Designing an antibody against NAD kinase

A phenylalanine on a loop, flanked by an arginine and a lysine, marks this site on NAD kinase (nadK) from Syntrophomonas wolfei. The binder is an antibody Fv, numbered sequentially along each chain. All structures and binding outcomes here are computed from modelled interfaces, not measured.

Target: MKIILVNNRFKENTEKKAQEIAGQLSALNVEVIIDNGLDEPYAGTVDFIMVLGGDGTMLRAARRYGQRAIPVLGVNMGTVGFLSNIEINELAEYLPLILREEYSLEARMMLEVAVFQQQSLLTRVFCLNELLLRSNSPRMLSFALEISGQKLEPYRGDGLIVSTTTGSTAYSLSAGGPIADPQLDAFIVTPVASHIINKRPLVVSPEREISLHLLEEREAIIGIDGQIKMDFGAENRVLIKRAPHPLLMVNLKAKPFFTSIDRSLQRQ

Starting design: VH: EVQLVQSGAEVKKPGASVKVSCKASGYTFTDYAIHWVRQAPGQGLEWIGGINTYTGDTTYRRKFQGRVTMTADTSTSTVYMELSSLRSEDTAVYYCARDEAYYDWLSGTFDYWGQGTLVTVSS VL: DVQVTQSPSSLSASVGDRVTITCRSSQSLVYDEGNTYLSWYLHKPGKAPQLLIYDVSNRFSGVPDRFSGSGSGTDFTLTISSLQPEDFATYYCLQATHFPLTFGQGTKVEIK

In silico complex, binder last:
């Protein structure tokens, strides 16, 4: 059995802890690849991905490996987030179940994001939570949104979020979007500080194709899961679709989604 | 308009503790992490650590481990940095700074800074 | 810790001059998906530092066009194409790819 351990470069002692866990796994004849984001993604065949950290570390793992249909387990090393399943001190208890593949999988929709300059593809990325279009200056943006070729009335404001249901509890929520059950497949389109009162959040079929471009020259940024940043200008267009594969999240321990929302919302 | 406003200057004796506050306004407090950076007289900038205001997770530079504690109060949108067992070499201007990355991700890019708090440690 | 070394430690220049400051890291600063967490700050006495450049080459909102960043891997450059009187300051690079975060030692730019 071969496993990738994904860890966070900023977490205190993450390298030491990852090596400790790798040693425990090696004693059980498990081959371990450690991924701290400094090397290219491991290209070989693996059976399982273990994420050591919070939701941010899970987002990186999803972008790197989410299209490979490999089970991904979130292991919390701090405050419990929305994407972790077990605590680090429980790993030894659940390890036999992992090795015997005695767990369920929950599919989470991902976005496929293609950014163009004029007609040329610049990059294609996948994300678990959201794409953010935002102003990179004190000035508001004027931009066009198209959904499956249907042009909406122009937007004016600080930007726009196109989120998965998983991302509904993230930046989309802060911008006024709805909380969505992550078992649903949908796009959630949430305006950021819109000056047009009738621009409400939209819930859109995952079968739709979403396109964005600026209507005037402005400095803007495309953000992916709050971790990848790309300049975006009047010469650019972004196209968003449901990714070919969902993230396959491992479920070893019951984690009630709706109870978690109440606790997280009370932090505000 | 994003603002970080820090508490005023402090004078402390060696062995004491200091707690510096950093009050955020103009944005959703829990959306962005806060880091602390200091500058001792005649020295460059030195990163101390950071706190993810959403998760409560902290990370500290090793030399401060065990002496520094960072906390966040979401009800007042305020981060605190407490430095204990003060030494004369802890005399510095202490800055809070916002990490531009959203979520529990720490990019280490500091887009907005507090005005600084002079902490003087003398006998 | 990853060492980040700036050059020069100080310089004197006239208004209108082109100024370059280098930042060299002891390890590559390339991170996943091509991100390179190298940023540049301007710091004036009695004021807070100000972000100029992030991710090697991206100008922060409101930063004048005369500031530009370049480089890759371990070698990075901040360029001021035409120095202005308000550009008198100390400049710092910061690497955030590796824990712990480390600043360069600073480059003081003085107006002749």
């Amino acid at each position: 059995m071969k496993i990738i351990l994904v860890n966070n470069r900023f977490k205190e002692n993450t390298e030491k802890k990852a090596q400790e866990i790798a040693g425990q796994l090696s004693a059980l004849n498990v081959e371990v690849i450690i991924d701290n984001g400094l090397d290219e993604p491991y290209a070989g065949t693996v059976d399982f991905i273990m994420v050591l950290g919070g939701d941010g570390t899970m987002l990186r793992a999803a972008r790197r490996y989410g299209q490979r249909a490999i089970p991904v387990l979130g292991v919390n090393m701090g405050t419990v987030g929305f994407l972790s399943n077990i605590e680090i001190n429980e790993l030894a208890e659940y390890l036999p179940l992992i090795l015997r593949e005695e767990y369920s999988l929950e599919a989470r929709m991902m976005l496929e994001v293609a950014v163009f300059q004029q007609q040329s593809l610049l990059t294609r990325v996948f994300c678990l939570n959201e794409l953010l279009l935002r102003s990179n200056s004190p000035r508001m943006l004027s931009f066009a949104l198209e959904i499956s070729g249907q042009k909406l009335e122009p937007y004016r404001g600080d930007g726009l979020i196109v989120s998965t249901t998983t991302g509904s509890t993230a930046y989309s929520l802060s911008a006024g979007g709805p909380i969505a059950d992550p078992q649903l497949d949908a796009f959630i389109v949430t305006p950021v500080a819109s000056h047009i009162i009738n621009k409400r959040p939209l819930v859109v079929s995952p079968e739709r194709e979403i396109s964005l471009h600026l209507l005037e020259e402005r400095e803007a940024i495309i953000g992916i899961d709050g971790q990848i940043k790309m300049d975006f200008g009047a010469e650019n267009r972004v196209l968003i679709k449901r990714a070919p594969h969902p993230l396959l999240m491992v479920n070893l321990k019951a984690k009630p989604f709706f109870t978690s929302i109440d606790r997280s919302l009370q932090r505000q | 308009e994003v603002q970080l406003v820090q508490s005023g200057a402090e004078v402390k004796k060696p062995g004491a503790s200091v707690k510096v506050s950093c009050k955020a306004s103009g944005y959703t407090f829990t959306d962005y992490a806060i880091h602390w950076v200091r500058q001792a007289p005649g020295q460059g900038l030195e990163w101390i650590g950071g706190i993810n205001t959403y998760t409560g997770d902290t990370t500290y530079r090793r030399k401060f481990q065990g002496r520094v504690t960072m906390t966040a109060d979401t009800s007042t949108s305020t981060v605190y940095m407490e430095l204990s067992s003060l030494r004369s070499e802890d005399t510095a201007v202490y800055y809070c700074a916002r990490d531009e990355a959203y979520y529990d991700w720490l990019s280490g890019t500091f887009d907005y800074w507090g005005q600084g708090t002079l902490v003087t440690v003398s006998s | 810790d990853v060492q980040v070394t700036q050059s020069p430690s100080s310089l004197s220049a006239s208004v209108g001059d082109r100024v370059t400051i280098t930042c060299r890291s002891s390890q590559s600063l390339v991170y996943d998906e091509g991100n390179t967490y190298l940023s540049w700050y301007l710091h004036k006495p009695g004021k807070a530092p100000q972000l100029l450049i992030y991710d090697v080459s991206n100008r922060f909102s409101g930063v004048p066009d005369r500031f530009s960043g370049s480089g890759s891997g371990t070698d990075f450059t901040l360029t001021i194409s035409s120095l202005q009187p308000e550009d008198f300051a100390t400049y710092y690079c910061l690497q955030a790819t590796h824990f712990p975060l480390t600043f360069g030692q600073g480059t003081k730019v003085e107006i002749k």

Is predicted binding preserved, improved or reduced following heavy L106M and S107F with light N35Y, Y37Q and S61T? Reduced, so the start remains the working design. Heavy F107 settles against target G226, Q227 and K229, but heavy M106 nearly lets go of target F10. Light Q37 trades packing against target R9 for a hydrogen bond, and light Y35 loses the backbone bond to target Q227. The whole pose shifts, so no single mutation can be blamed.

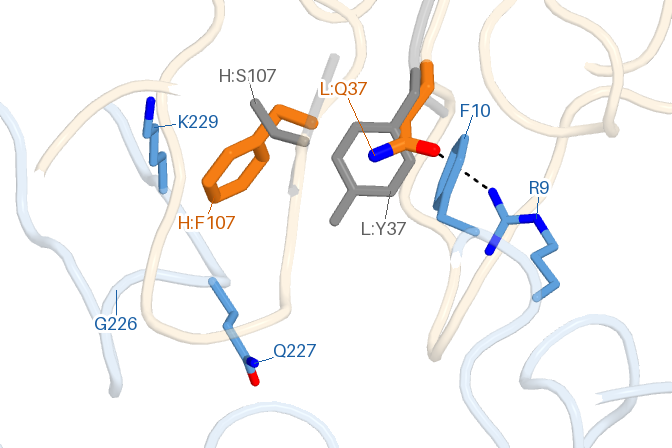
Heavy S107F and light Y37Q, with old side chains gray and new ones orange, beside target R9, F10, Q227 and K229 in blue. Dashes in these pictures mark polar contacts in a single prediction; the description keeps to bonds found in a majority of the models.

What is the predicted consequence of heavy T28H, T59F and Y103T with light A96D? Greatly reduced binding, and the mutant is dropped. It cannot be placed reliably, so its contacts are unknown. Threonine may be too small for the pocket heavy Y103 fills among target L59, N129, E130 and A170, though the other mutations could also contribute.

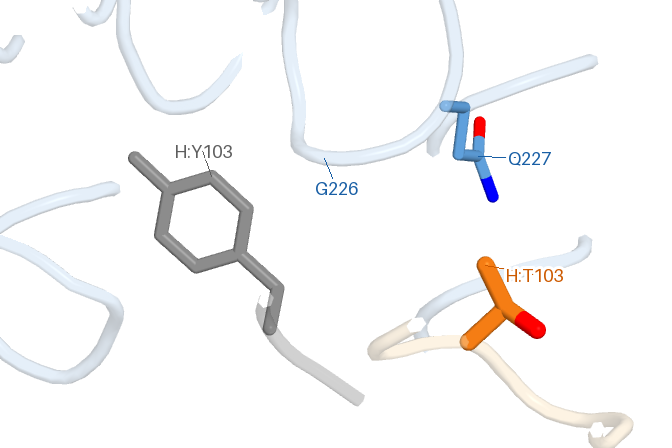
Heavy Y103T near target G226 and Q227, with the old binder laid onto the new pose.

Verdict on heavy N52S, T59Y, A101S and W105Y with light D32S? Strongly beneficial in the prediction, making this the working design. Heavy Y59 lies against target F10 and K11, replacing a backbone hydrogen bond with broader packing. Heavy Y105 stays against target Q227, and light S32 holds target R64 by a hydrogen bond instead of a salt bridge. Heavy Y102 takes over the bond to target E130 from heavy Y103 and also reaches target L59 and N129. The credit belongs to the set.

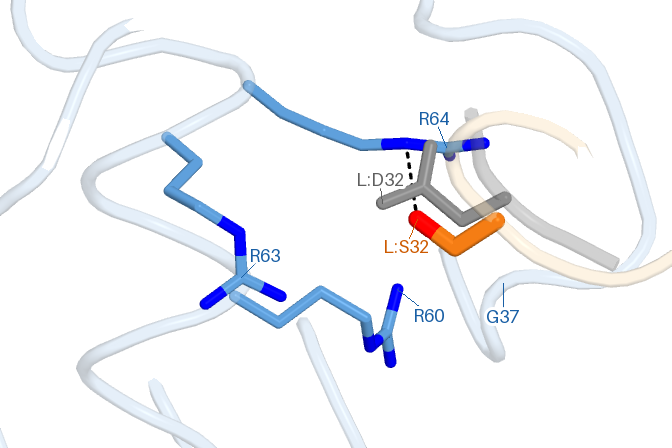
Light D32S among target G37, R60, R63 and R64.

Is modelled binding better after heavy T30D, H35I and D57R, or not? Not. It is far worse, and the mutations are discarded. Heavy D57 forms a salt bridge with target K11, whereas arginine puts a positive charge beside that lysine. Repulsion probably outweighs its new hydrogen bond to target T79, although heavy T30D also loses a bond to the backbone of target R267.

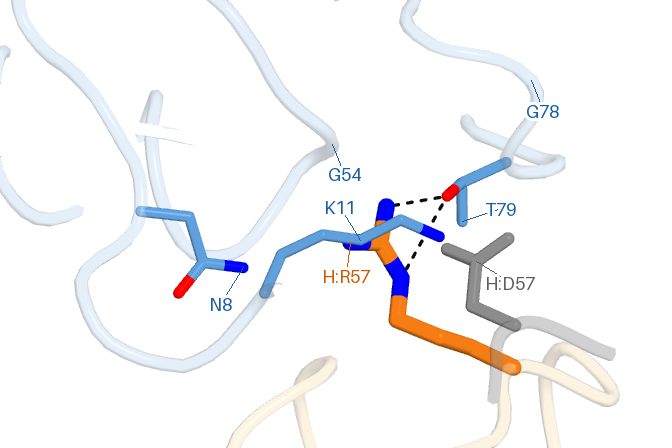
Heavy D57R beside target K11 and T79.

Should I expect heavy S52N and L106W to boost binding? No, expect no change, and the working design stands. Heavy position 52 makes no lasting contact either way. Tryptophan rests against target F10 as leucine does, though without the backbone bond to target R9, suggesting room for a larger hydrophobic group but no reward.

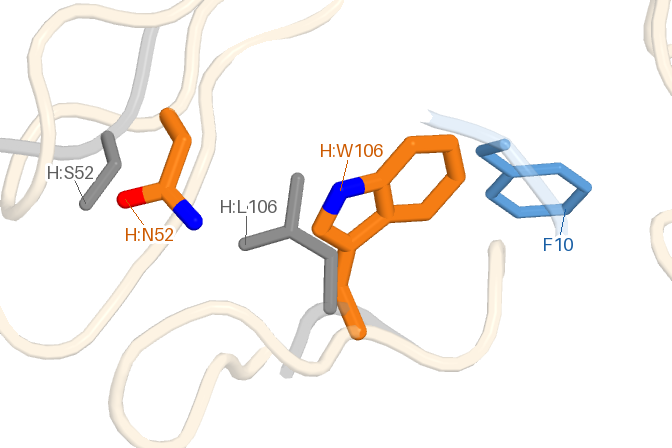
Heavy L106W and S52N with target F10.

Does predicted binding get worse or better with heavy S52N and light N35H? Most likely neither, so the pair is left out. Light N35 hydrogen-bonds to the backbone of target Q227, while histidine only grazes that strand. The bond appears dispensable.

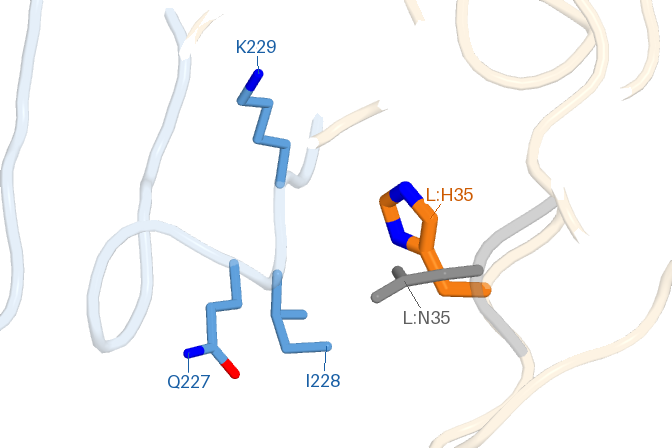
Light N35H alongside target Q227, I228 and K229.

Is computed binding preserved, improved or reduced following heavy S52N and light N35K? Preserved, and the working design stays. Lysine also gives up the bond to target Q227. Elsewhere, the salt bridge from heavy D57 to target K11 disappears, while new hydrogen bonds, including one from light Y37 to target R9, may compensate.

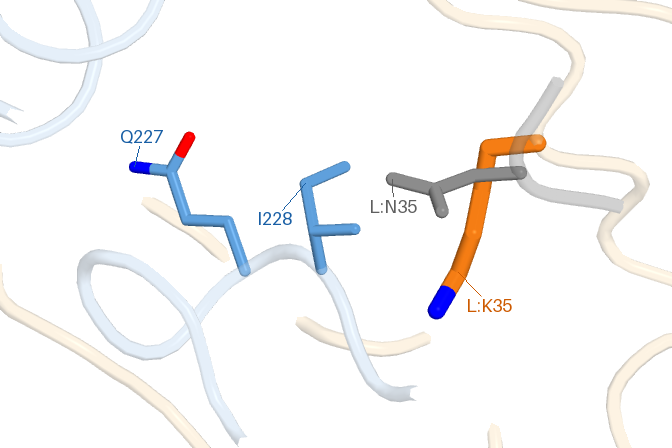
Light N35K near target Q227 and I228.

What do heavy H35N, S52N and T109Y with light N58T do to predicted binding? They enhance it slightly, and all are carried forward. Heavy Y109 brushes target K229, light T58 skims target N136, I221 and D231, and neither new asparagine holds the target. Such faint contacts do not explain the gain.

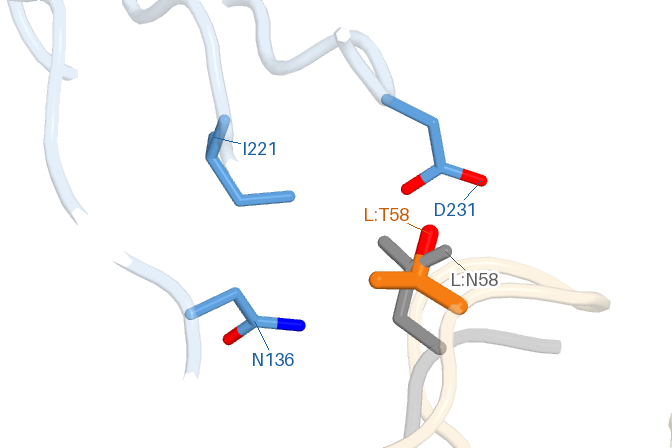
Light N58T near target N136, I221 and D231.

Verdict on heavy N35H and S107T? Slightly detrimental, as modelled, so neither is kept. Heavy S107 hydrogen-bonds to target K229, and threonine loses that bond, perhaps because its methyl group reorients the hydroxyl. The reversal at heavy position 35 could also matter indirectly.

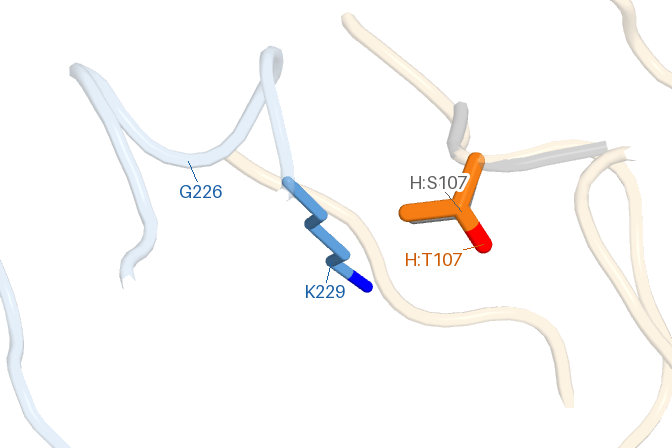
Heavy S107T beside target G226 and K229.

Is predicted binding better after heavy Y103F and light F60L, or not? Not better but unchanged, and the mutant is set aside. Without its hydroxyl, the heavy 103 ring still meets target D55 and adds the nonpolar target L59 and A170, so the hydroxyl seems unnecessary in this design. Light position 60 has no stable contact before or after.

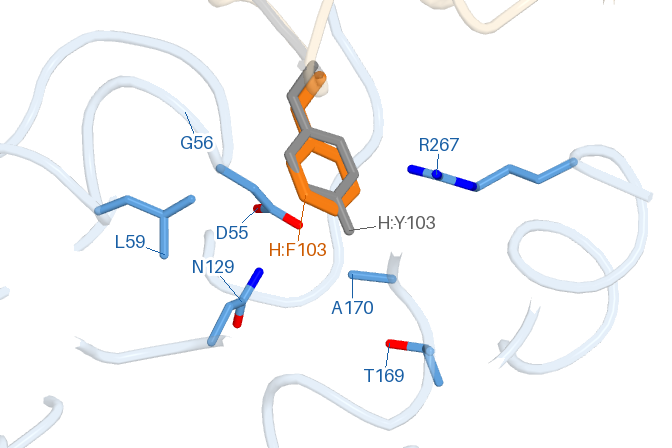
Heavy Y103F among target D55, L59 and A170.

Should I expect heavy N35H and light L101R to boost binding? No, expect a decline, so both are rejected. Light L101 sits against target F10, and arginine abandons that contact. Losing hydrophobic cover for the ring is a plausible cause, but heavy N35H, which makes no steady contact, again accompanies a loss.

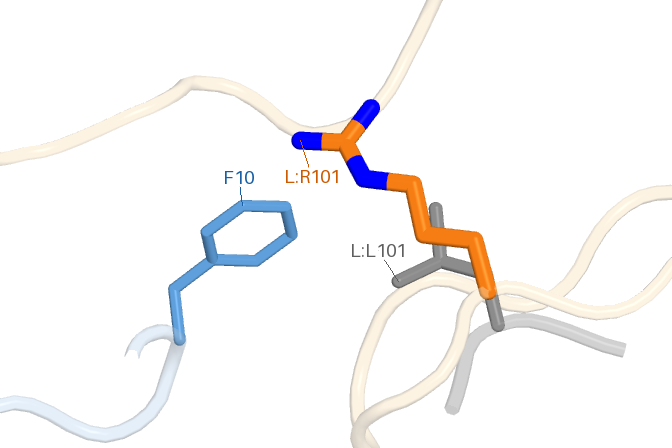
Light L101R with target F10.

Does predicted binding get worse or better with heavy Y103F plus light T58R and S61T? Slightly better, most likely, and this becomes the working design. Where threonine hardly reaches, light R58 forms a salt bridge with target D231 and bonds to the backbone of target K229, whose side chain now pairs with light D55. Light T61 leans on target P138, and heavy F103 adds target A170. Since heavy Y103F appears earlier in a neutral mutant, the light mutations seem the likelier contributors.

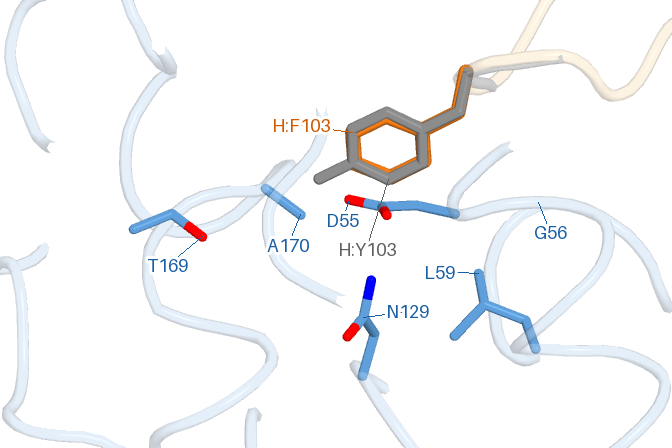
Heavy Y103F near target D55, G56 and A170.

Is modelled binding preserved, improved or reduced following heavy D104Y? Sharply reduced, so aspartate stays. Heavy D104 nestles against target G54 and G56, hydrogen-bonding to their backbones and to target N8 and T57. Such a glycine-rich turn suits a small carboxylate. Tyrosine instead bonds to target N129 and E130, which heavy Y102 loses. This lone mutation apparently both removes an anchor and displaces a neighbour.

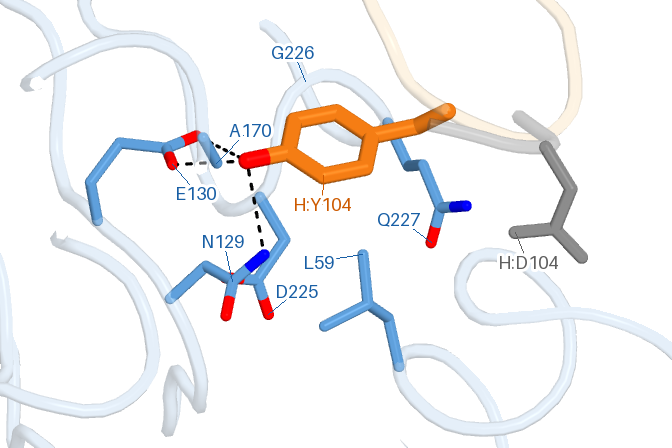
Heavy D104Y among target L59, N129, E130 and A170, with the old binder laid onto the new pose.

What is the predicted consequence of heavy T55L and light T61Y? Essentially unaltered binding, and neither is adopted. Heavy L55 stays against target T79 and adds a backbone hydrogen bond, while light Y61 stays against target P138. Extra bulk on the same partners seems to bring little.

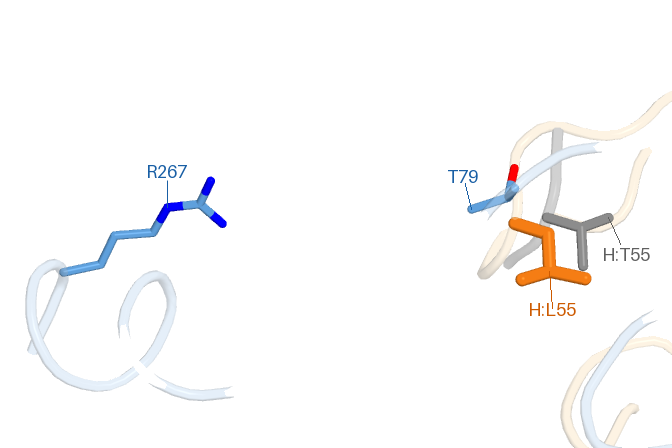
Heavy T55L beside target T79 and R267.

Which design comes out best overall? The one carrying heavy H35N, T59Y, A101S, Y103F, W105Y and T109Y with light D32S, N58R and S61T, which is predicted to bind far better than the start.

Final design: VH: EVQLVQSGAEVKKPGASVKVSCKASGYTFTDYAINWVRQAPGQGLEWIGGINTYTGDTYYRRKFQGRVTMTADTSTSTVYMELSSLRSEDTAVYYCARDESYFDYLSGYFDYWGQGTLVTVSS VL: DVQVTQSPSSLSASVGDRVTITCRSSQSLVYSEGNTYLSWYLHKPGKAPQLLIYDVSRRFTGVPDRFSGSGSGTDFTLTISSLQPEDFATYYCLQATHFPLTFGQGTKVEIK

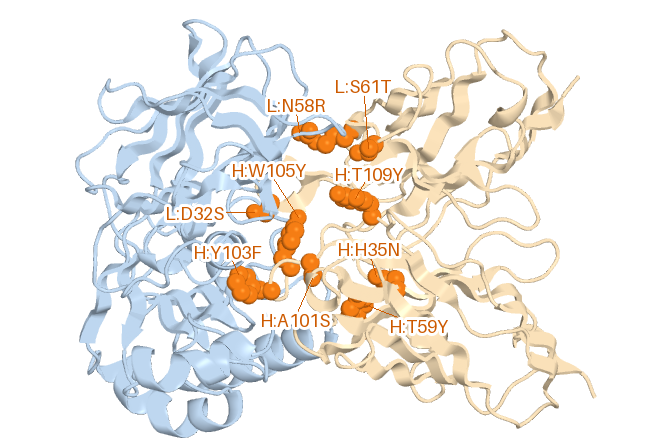
The final complex, with the target pale blue, the binder pale orange and side chains that differ from the start as orange spheres.

What does this target want from a binder? The predictions most clearly favor aspartate at heavy 104, held by the target's G54 to T57 turn. Around it they favor aromatic rings: heavy Y102 bonding to target N129 and E130, phenylalanine or tyrosine at heavy 103, and heavy Y105 against target Q227. Target F10 appears to want hydrophobic partners at light 101 and heavy 106, while light Y31, never varied, spreads across target R9, L38 and R60.

The favored design also matches charges, pairing heavy D57 with target K11, light E33 with target R63, light D55 with target K229 and light R58 with target D231. The predictions argue against tyrosine at heavy 104 and, less certainly because these come with other mutations, against arginine at heavy 57 or light 101 and threonine at heavy 103.